# Fitting an antibody Fv to a DUF3173 protein

Our starting point was a proline, a rigid ring set between a valine and a phenylalanine in a loop near the end of the target chain. That target was a DUF3173 domain-containing protein from Lactobacillaceae, and the binder was an antibody Fv.

Here was the target sequence: MKKEFVNYKDLRQLGFGDNQARRIIRLAKKKLVEKGYAFYNGKRVGLVPAKAVAEVIGVPFKEDDNF

And here were the starting VH and VL: VH: EVQLVQSGAEVKKPGASVKVSCKASGYTFTSYNMHWVRQAPGQGLEWIGGIIPLFGITYYRRKFQGRVTMTADTSTSTVYMELSSLRSEDTAVYYCARKYFDLERKLIYLDYWGQGTLVTVSS VL: DVQVTQSPSSLSASVGDRVTITCRSSQSLSKGLDHNSLSWYLHKPGKAPQLLIYDVSKRASGVPDRFSGSGSGTDFTLTISSLQPEDFATYYCLQIRVTSFTFGQGTKVEIK

Here is the predicted structure of the unmutated complex.
């Protein structure tokens, strides 16, 4: 089952390097703050919606593997 | 009209480096990712890696990690691929290809390709 | 790494023949960010590869309807319903994942 929320460790599992994974998380948080989700402006927020990450890295995201 | 125009053929000696360019036109450069694929003589297509030009985020096939560097210059709409420590096995035609992506329709594929750049590595 | 195996490696056929090329992946399609998809490409000597089929079964713009794709899970098929002289080429399937792109080894189609 694929996670709906991800952190930088999950992105490393997908094949990104440590610095790039952390940068992707920061970019995803920035996009969410721009959309009005101020919760993601917090320094301690390390989990982000996988869909926001998909937009940053330019890949589709399937919400449910079970159909 | 989408076009990907690559730099010209190169001849290199083993141990050298090569830098191939891919200039994009006809679309918003930072909205699409770029990938590199090669074909050695008598072999199939082999993916090398990709870059997200908007952010400069790269990812490489493990076999090439440590030898390949991809960069993007958004002011010229150009992606570069540099391959170092060249060997004779690196002789190939190198292609850039644009990755199409649609989140809602769940689509992903390589839609436009450059003309190819022959890199020859010989003693 | 995902492994993708095409068969046959080569074939010879006459104009008008039905041609079938198969592609088998070591991993099935699906998953959230690890979503993968399968597409088919045509490659002629001296030319860039050309997209034929995306999302398993959808024809790219300008691709004749004699080309069709099908499949699910780990097994996928490209069919040319009536082979034409211009279809002489090498065909590749591609499985795309987030950071991993795997081409099949290719199928060379020769016209008798």
């Amino acid at each position: 089952m694929k996670k709906e929320f991800v952190n930088y460790k999950d992105l490393r599992q997908l094949g990104f390097g440590d610095n790039q994974a952390r940068r992707i998380i920061r970019l995803a948080k920035k996009k969410l703050v721009e959309k009005g989700y101020a919760f993601y402006n917090g320094k301690r927020v390390g989990l982000v919606p996988a869909k926001a990450v998909a937009e940053v890295i330019g890949v589709p995201f399937k919400e449910d593997d079970n159909f | 009209e989408v076009q990907l125009v690559q730099s010209g053929a190169e001849v290199k000696k083993p141990g050298a480096s090569v830098k191939v360019s891919c200039k994009a036109s006809g679309y918003t450069f930072t909205s699409y990712n770029m990938h590199w694929v090669r074909q050695a003589p008598g072999q199939g297509l082999e993916w090398i890696g990709g870059i997200i030009p908007l952010f400069g985020i790269t990812y490489y096939r493990r076999k090439f990690q440590g030898r390949v560097t991809m960069t993007a210059d958004t002011s010229t709409s150009t992606v570069y691929m540099e391959l170092s420590s060249l060997r004779s096995e690196d002789t190939a035609v190198y292609y850039c290809a644009r990755k199409y992506f649609d989140l809602e329709r769940k689509l992903i594929y390589l839609d436009y390709w450059g003309q190819g750049t022959l890199v020859t590595v010989s003693s | 790494d995902v492994q993708v195996t095409q068969s046959p490696s080569s074939l010879s056929a006459s104009v008008g023949d039905r041609v079938t090329i198969t592609c088998r992946s070591s991993q099935s399609l699906s998953k959230g960010l690890d979503h993968n998809s399968l597409s088919w490409y045509l490659h002629k000597p001296g030319k860039a590869p050309q997209l034929l089929i995306y999302d398993v079964s959808k024809r790219a713009s300008g691709v004749p309807d004699r080309f069709s794709g099908s499949g699910s899970g780990t097994d996928f098929t490209l069919t040319i319903s009536s082979l034409q002289p211009e279809d002489f080429a090498t065909y590749y399937c591609l499985q795309i994942r987030v950071t991993s792109f795997t081409f099949g080894q290719g199928t060379k189609v020769e016209i008798k």

Every structure, and every rise or fall in binding, came from computation and was never checked by experiment. Residues were numbered sequentially along each chain rather than by an antibody scheme. Each variant was built on the best design so far, the incumbent, and compared with it.

## Around the CDR loops

The starting design could not be placed reliably on the target, so its contacts were unknown. That included the CDR-L1 serine replaced in VL S30F. This mutation was predicted to be tolerated, without benefit, and was not kept. The phenylalanine only grazed target K62, probably burying too little of its ring to matter.

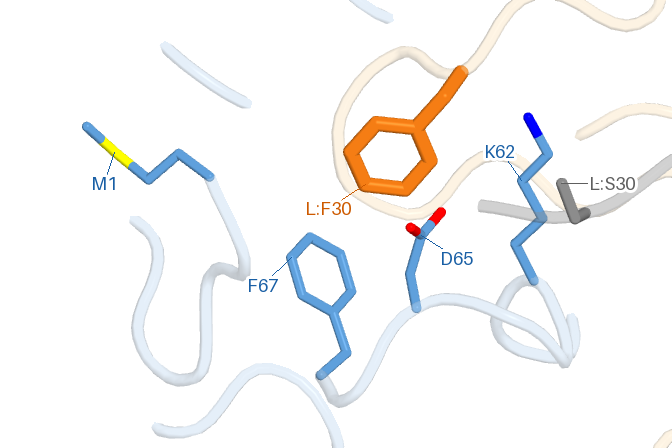
VL S30F is shown near target K62, D65 and F67, with the old binder laid onto the new pose, the old side chain gray, the new one orange and target residues blue. Dashes in these pictures mark polar contacts in a single prediction; only those that persist from model to model count as bonds in the text.

VH I57L moved the branch point of a CDR-H2 side chain whose partners were unknown. In silico the variant drew level with the incumbent, which stayed. Its placement was also uncertain, though two residues so alike in size and greasiness might well substitute for each other.

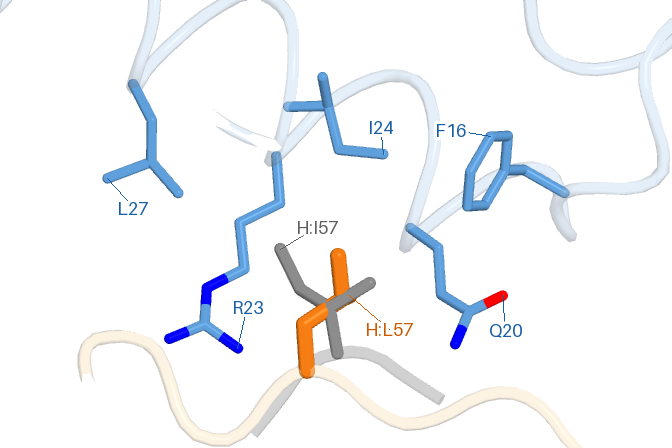
VH I57L is shown with target F16, Q20 and I24.

In CDR-H3, VH D102T exchanged an aspartate with no assigned contacts for a neutral residue. Affinity was expected to hold steady, and the aspartate remained. No dependable complex emerged to explain this indifference to charge.

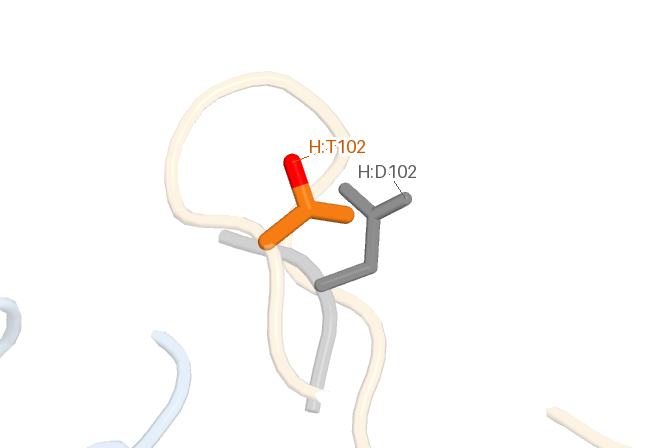
VH D102T is shown with no target residue close enough to draw.

## CDR-L3 and the surface around target G15

VL T99I replaced a hydroxyl with hydrocarbon, again at a position with no known partners. The prediction was neutral, so the incumbent stood. The isoleucine lay against target L14, G15 and F16, a nonpolar patch that apparently suited it no better than it suited threonine.

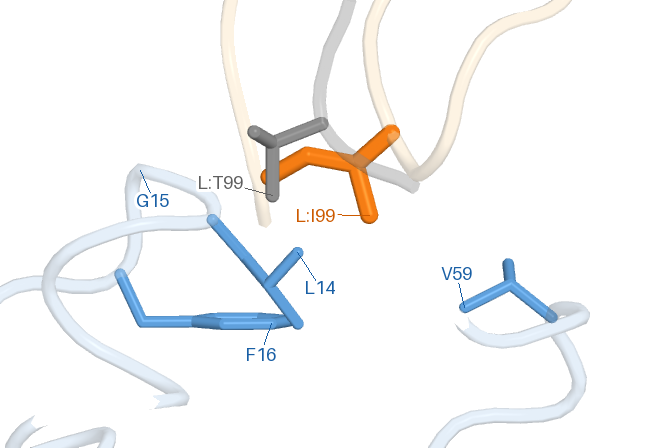
VL T99I is shown with target L14, G15, F16 and V59.

VL T99S took the same threonine and removed its methyl group instead. This variant underperformed in silico and was dropped. It gave no trustworthy structure, but the two mutations together suggested that a branched side chain mattered more here than a hydroxyl alone.

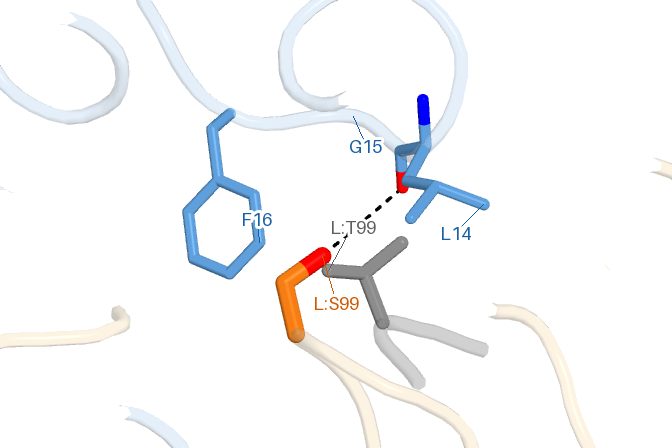
VL T99S is shown with target L14, G15 and F16.

## CDR-L1, CDR-H1 and CDR-H2

VL G32W put the largest side chain on a CDR-L1 glycine whose surroundings were undefined. It was predicted to be tolerated but no improvement, and the glycine stayed. The tryptophan merely brushed target K62 and D65, charged neighbours that probably offered it little shelter from water.

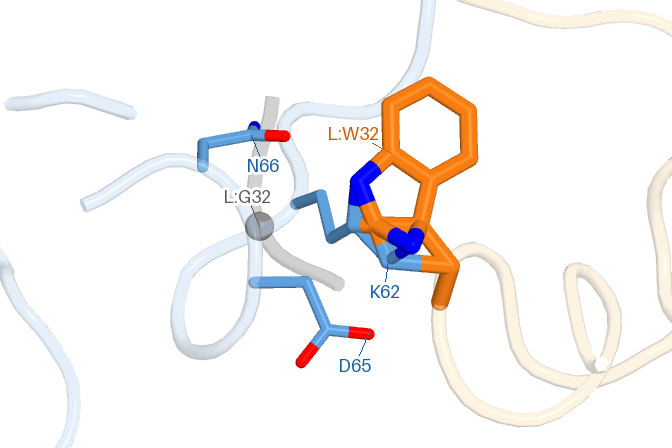
VL G32W is shown near target K62, D65 and N66, with the old binder laid onto the new pose.

In CDR-H1, VH N33L swapped an amide, with no established partner, for a hydrocarbon of similar size. The mutation was expected to reduce affinity and was set aside. The complex remained unresolved, so the loss of hydrogen bonding was only a plausible explanation.

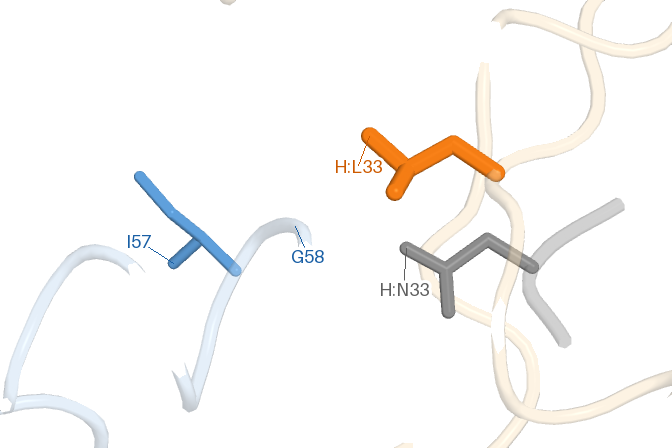
VH N33L is shown with target I57 and G58.

VH I57W returned to the CDR-H2 isoleucine, its contacts still unknown, with a bulky aromatic. That was predicted to be damaging, and the incumbent held. There was no reliable geometry to inspect, but since leucine had been tolerated, the indole may simply have been too large.

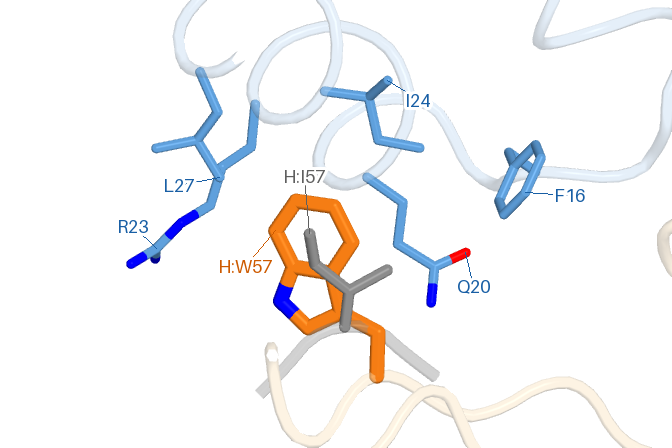
VH I57W is shown with target F16, Q20, R23, I24 and L27.

## The third CDRs and the proline loop

VH F101H traded a CDR-H3 phenylalanine, likewise without defined contacts, for histidine. The variant outperformed the start by a wide margin in silico and became the incumbent. The Fv now had a credible placement, with the histidine resting on target G58. Glycine leaves its backbone exposed, and a smaller, more polar ring plausibly suited that surface better.

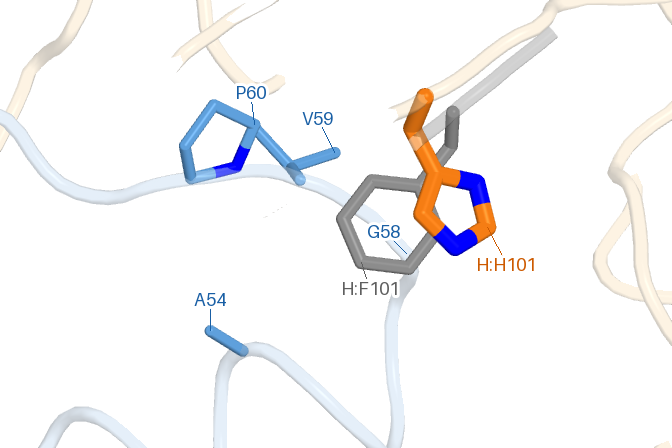
VH F101H is shown with target A54, G58, V59 and P60.

On that background, VL V98W enlarged a CDR-L3 valine nestled among target L14, F16 and V59. It was predicted to be severely damaging and was discarded. The Fv could no longer be positioned with confidence, which suggested that this hydrophobic recess had no room for an indole.

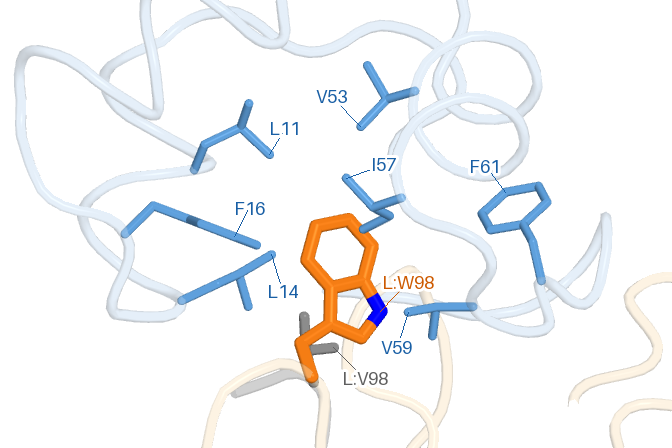
VL V98W is shown with target L14, F16, V53, V59 and F61.

VH I108Y put a tyrosine where a CDR-H3 isoleucine had leaned on target P60. Reduced affinity was expected, so the isoleucine was retained. The tyrosine still met the proline. Elsewhere, VH I57 gained contact with target F16, Q20 and I24, while VH T58 lost a backbone hydrogen bond to target Q20. The larger ring may have nudged VH, but these mixed changes gave no clear cause.

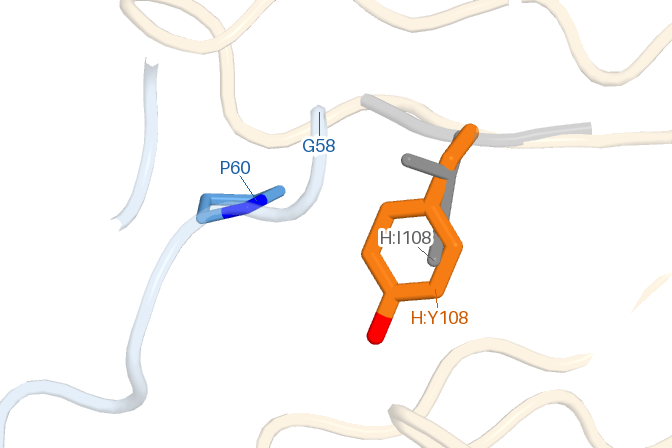
VH I108Y is shown with target G58 and P60.

VH K106G removed a CDR-H3 side chain that lay along target P60 and hydrogen-bonded to the backbone of target F61. The variant underperformed the incumbent in silico and went no further. Glycine scarcely reached target P60 and K62, and the Fv settled differently. VL L33 picked up target A50, V53 and A54, but gave up target K3, D10 and a backbone pairing with K62. The lysine had probably helped hold the proline loop in register.

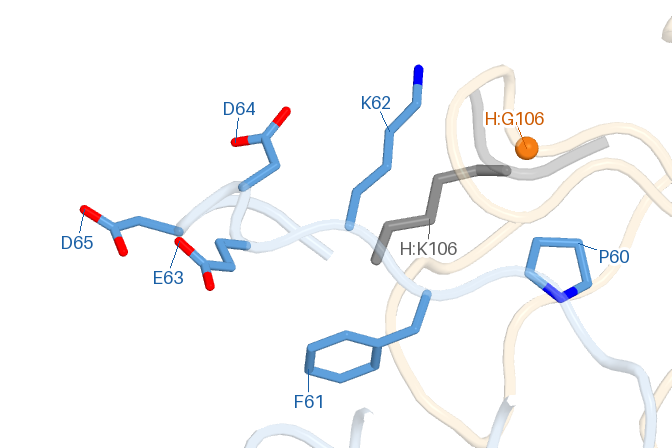
VH K106G is shown with target P60, F61, K62 and E63.

## CDR-H2 and target F16

VH Y59W enlarged a tyrosine that made only glancing contact with target F16 and Q20. No real change in affinity was expected, and the mutation was not carried forward. The tryptophan sat more fully against target F16, and VH I57 reached target Q20. Perhaps the added contact only repaid the cost of accommodating the ring.

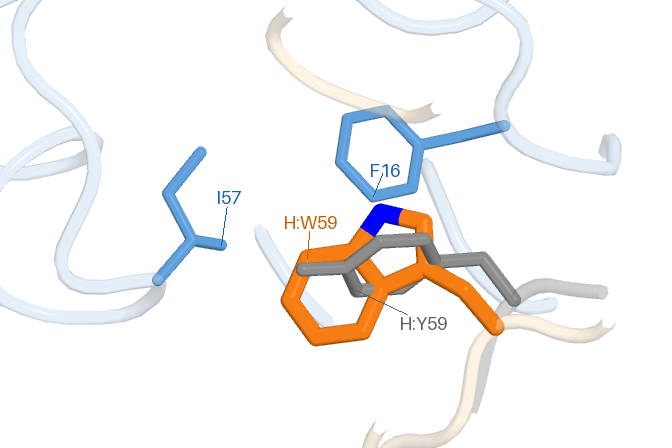
VH Y59W is shown with target F16 and I57.

## CDR-L1 and the surface around target F61

VL H35V placed a small branched residue where histidine had touched target P60 and F61. Predicted to be advantageous, it joined VH F101H in a new incumbent. The valine contacted target V59, as VH I108 now did too, while VL L33 lost touch with target D10. A compact nonpolar side chain may have let both chains close more snugly around this hydrophobic loop.

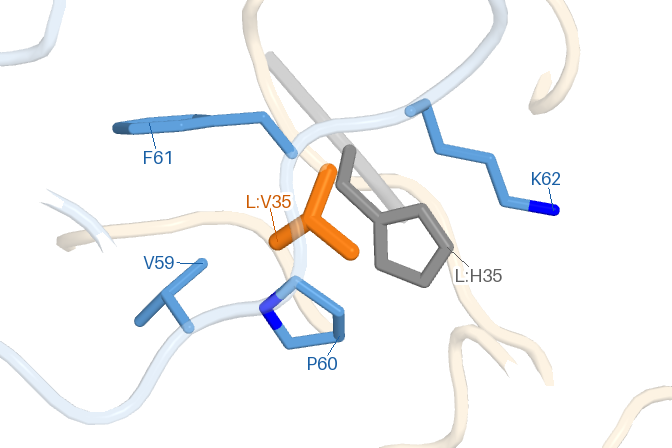
VL H35V is shown with target V59, P60, F61 and K62.

Next door, VL D34Y replaced an aspartate that lay against target L14. This mutation was expected to enhance affinity and was kept. The tyrosine held that contact, added target A50, V53, A54, V59 and F61, and hydrogen-bonded to the backbone of target A50. The likely lesson was that a greasy pocket preferred a ring with a polar tip to a charge that is costly to bury. Other contacts moved too: VH I57 gained target F16, Q20 and I24, VH T58 lost its backbone bond to target Q20, and VL L33 left target V6 and L14.

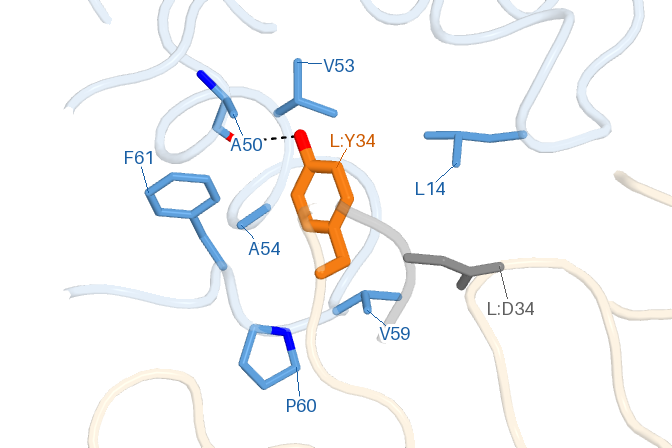
VL D34Y is shown with target L14, A50, V53, A54, V59 and F61.

## The whole interface

The best design overall carried VH F101H, VL H35V and VL D34Y. It far outperformed the start in silico, and its interface was modelled with confidence.

Its sequences were: VH: EVQLVQSGAEVKKPGASVKVSCKASGYTFTSYNMHWVRQAPGQGLEWIGGIIPLFGITYYRRKFQGRVTMTADTSTSTVYMELSSLRSEDTAVYYCARKYHDLERKLIYLDYWGQGTLVTVSS VL: DVQVTQSPSSLSASVGDRVTITCRSSQSLSKGLYVNSLSWYLHKPGKAPQLLIYDVSKRASGVPDRFSGSGSGTDFTLTISSLQPEDFATYYCLQIRVTSFTFGQGTKVEIK

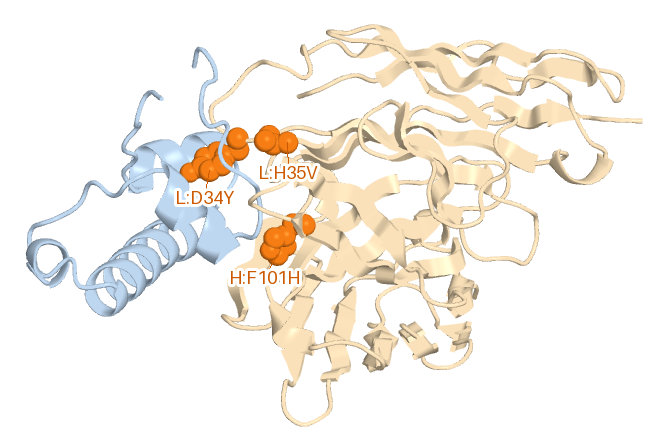
The final complex is shown with the target pale blue, the binder pale orange and the side chains that differ from the start as orange spheres.

So what did this target want? The predictions favored a close grip on its proline loop, with histidine at VH 101 against target G58 and aliphatic residues at VH 108 and VL 35 around target P60. Polar groups bound the loop's exposed backbone and the residue just before it: VH N33 bonded to target I57, VH K99 to target G58, and VH K106 to target F61. In the final model, the backbones of VL V35 and L33 also paired with target P60 and K62, respectively.

On the neighbouring hydrophobic surface, the predictions favored tyrosine at VL 34, a small valine at VL 98, a branched residue at VL 99 and a medium aliphatic one at VH 57. Large rings at VL 30 and 32, or a larger one at VH 59, bought nothing. The changes to avoid, by these predictions, were swapping VH N33 for a hydrocarbon, trimming VH K106 or VL T99, and placing bulky aromatics at VH 57, VH 108 and, above all, VL 98.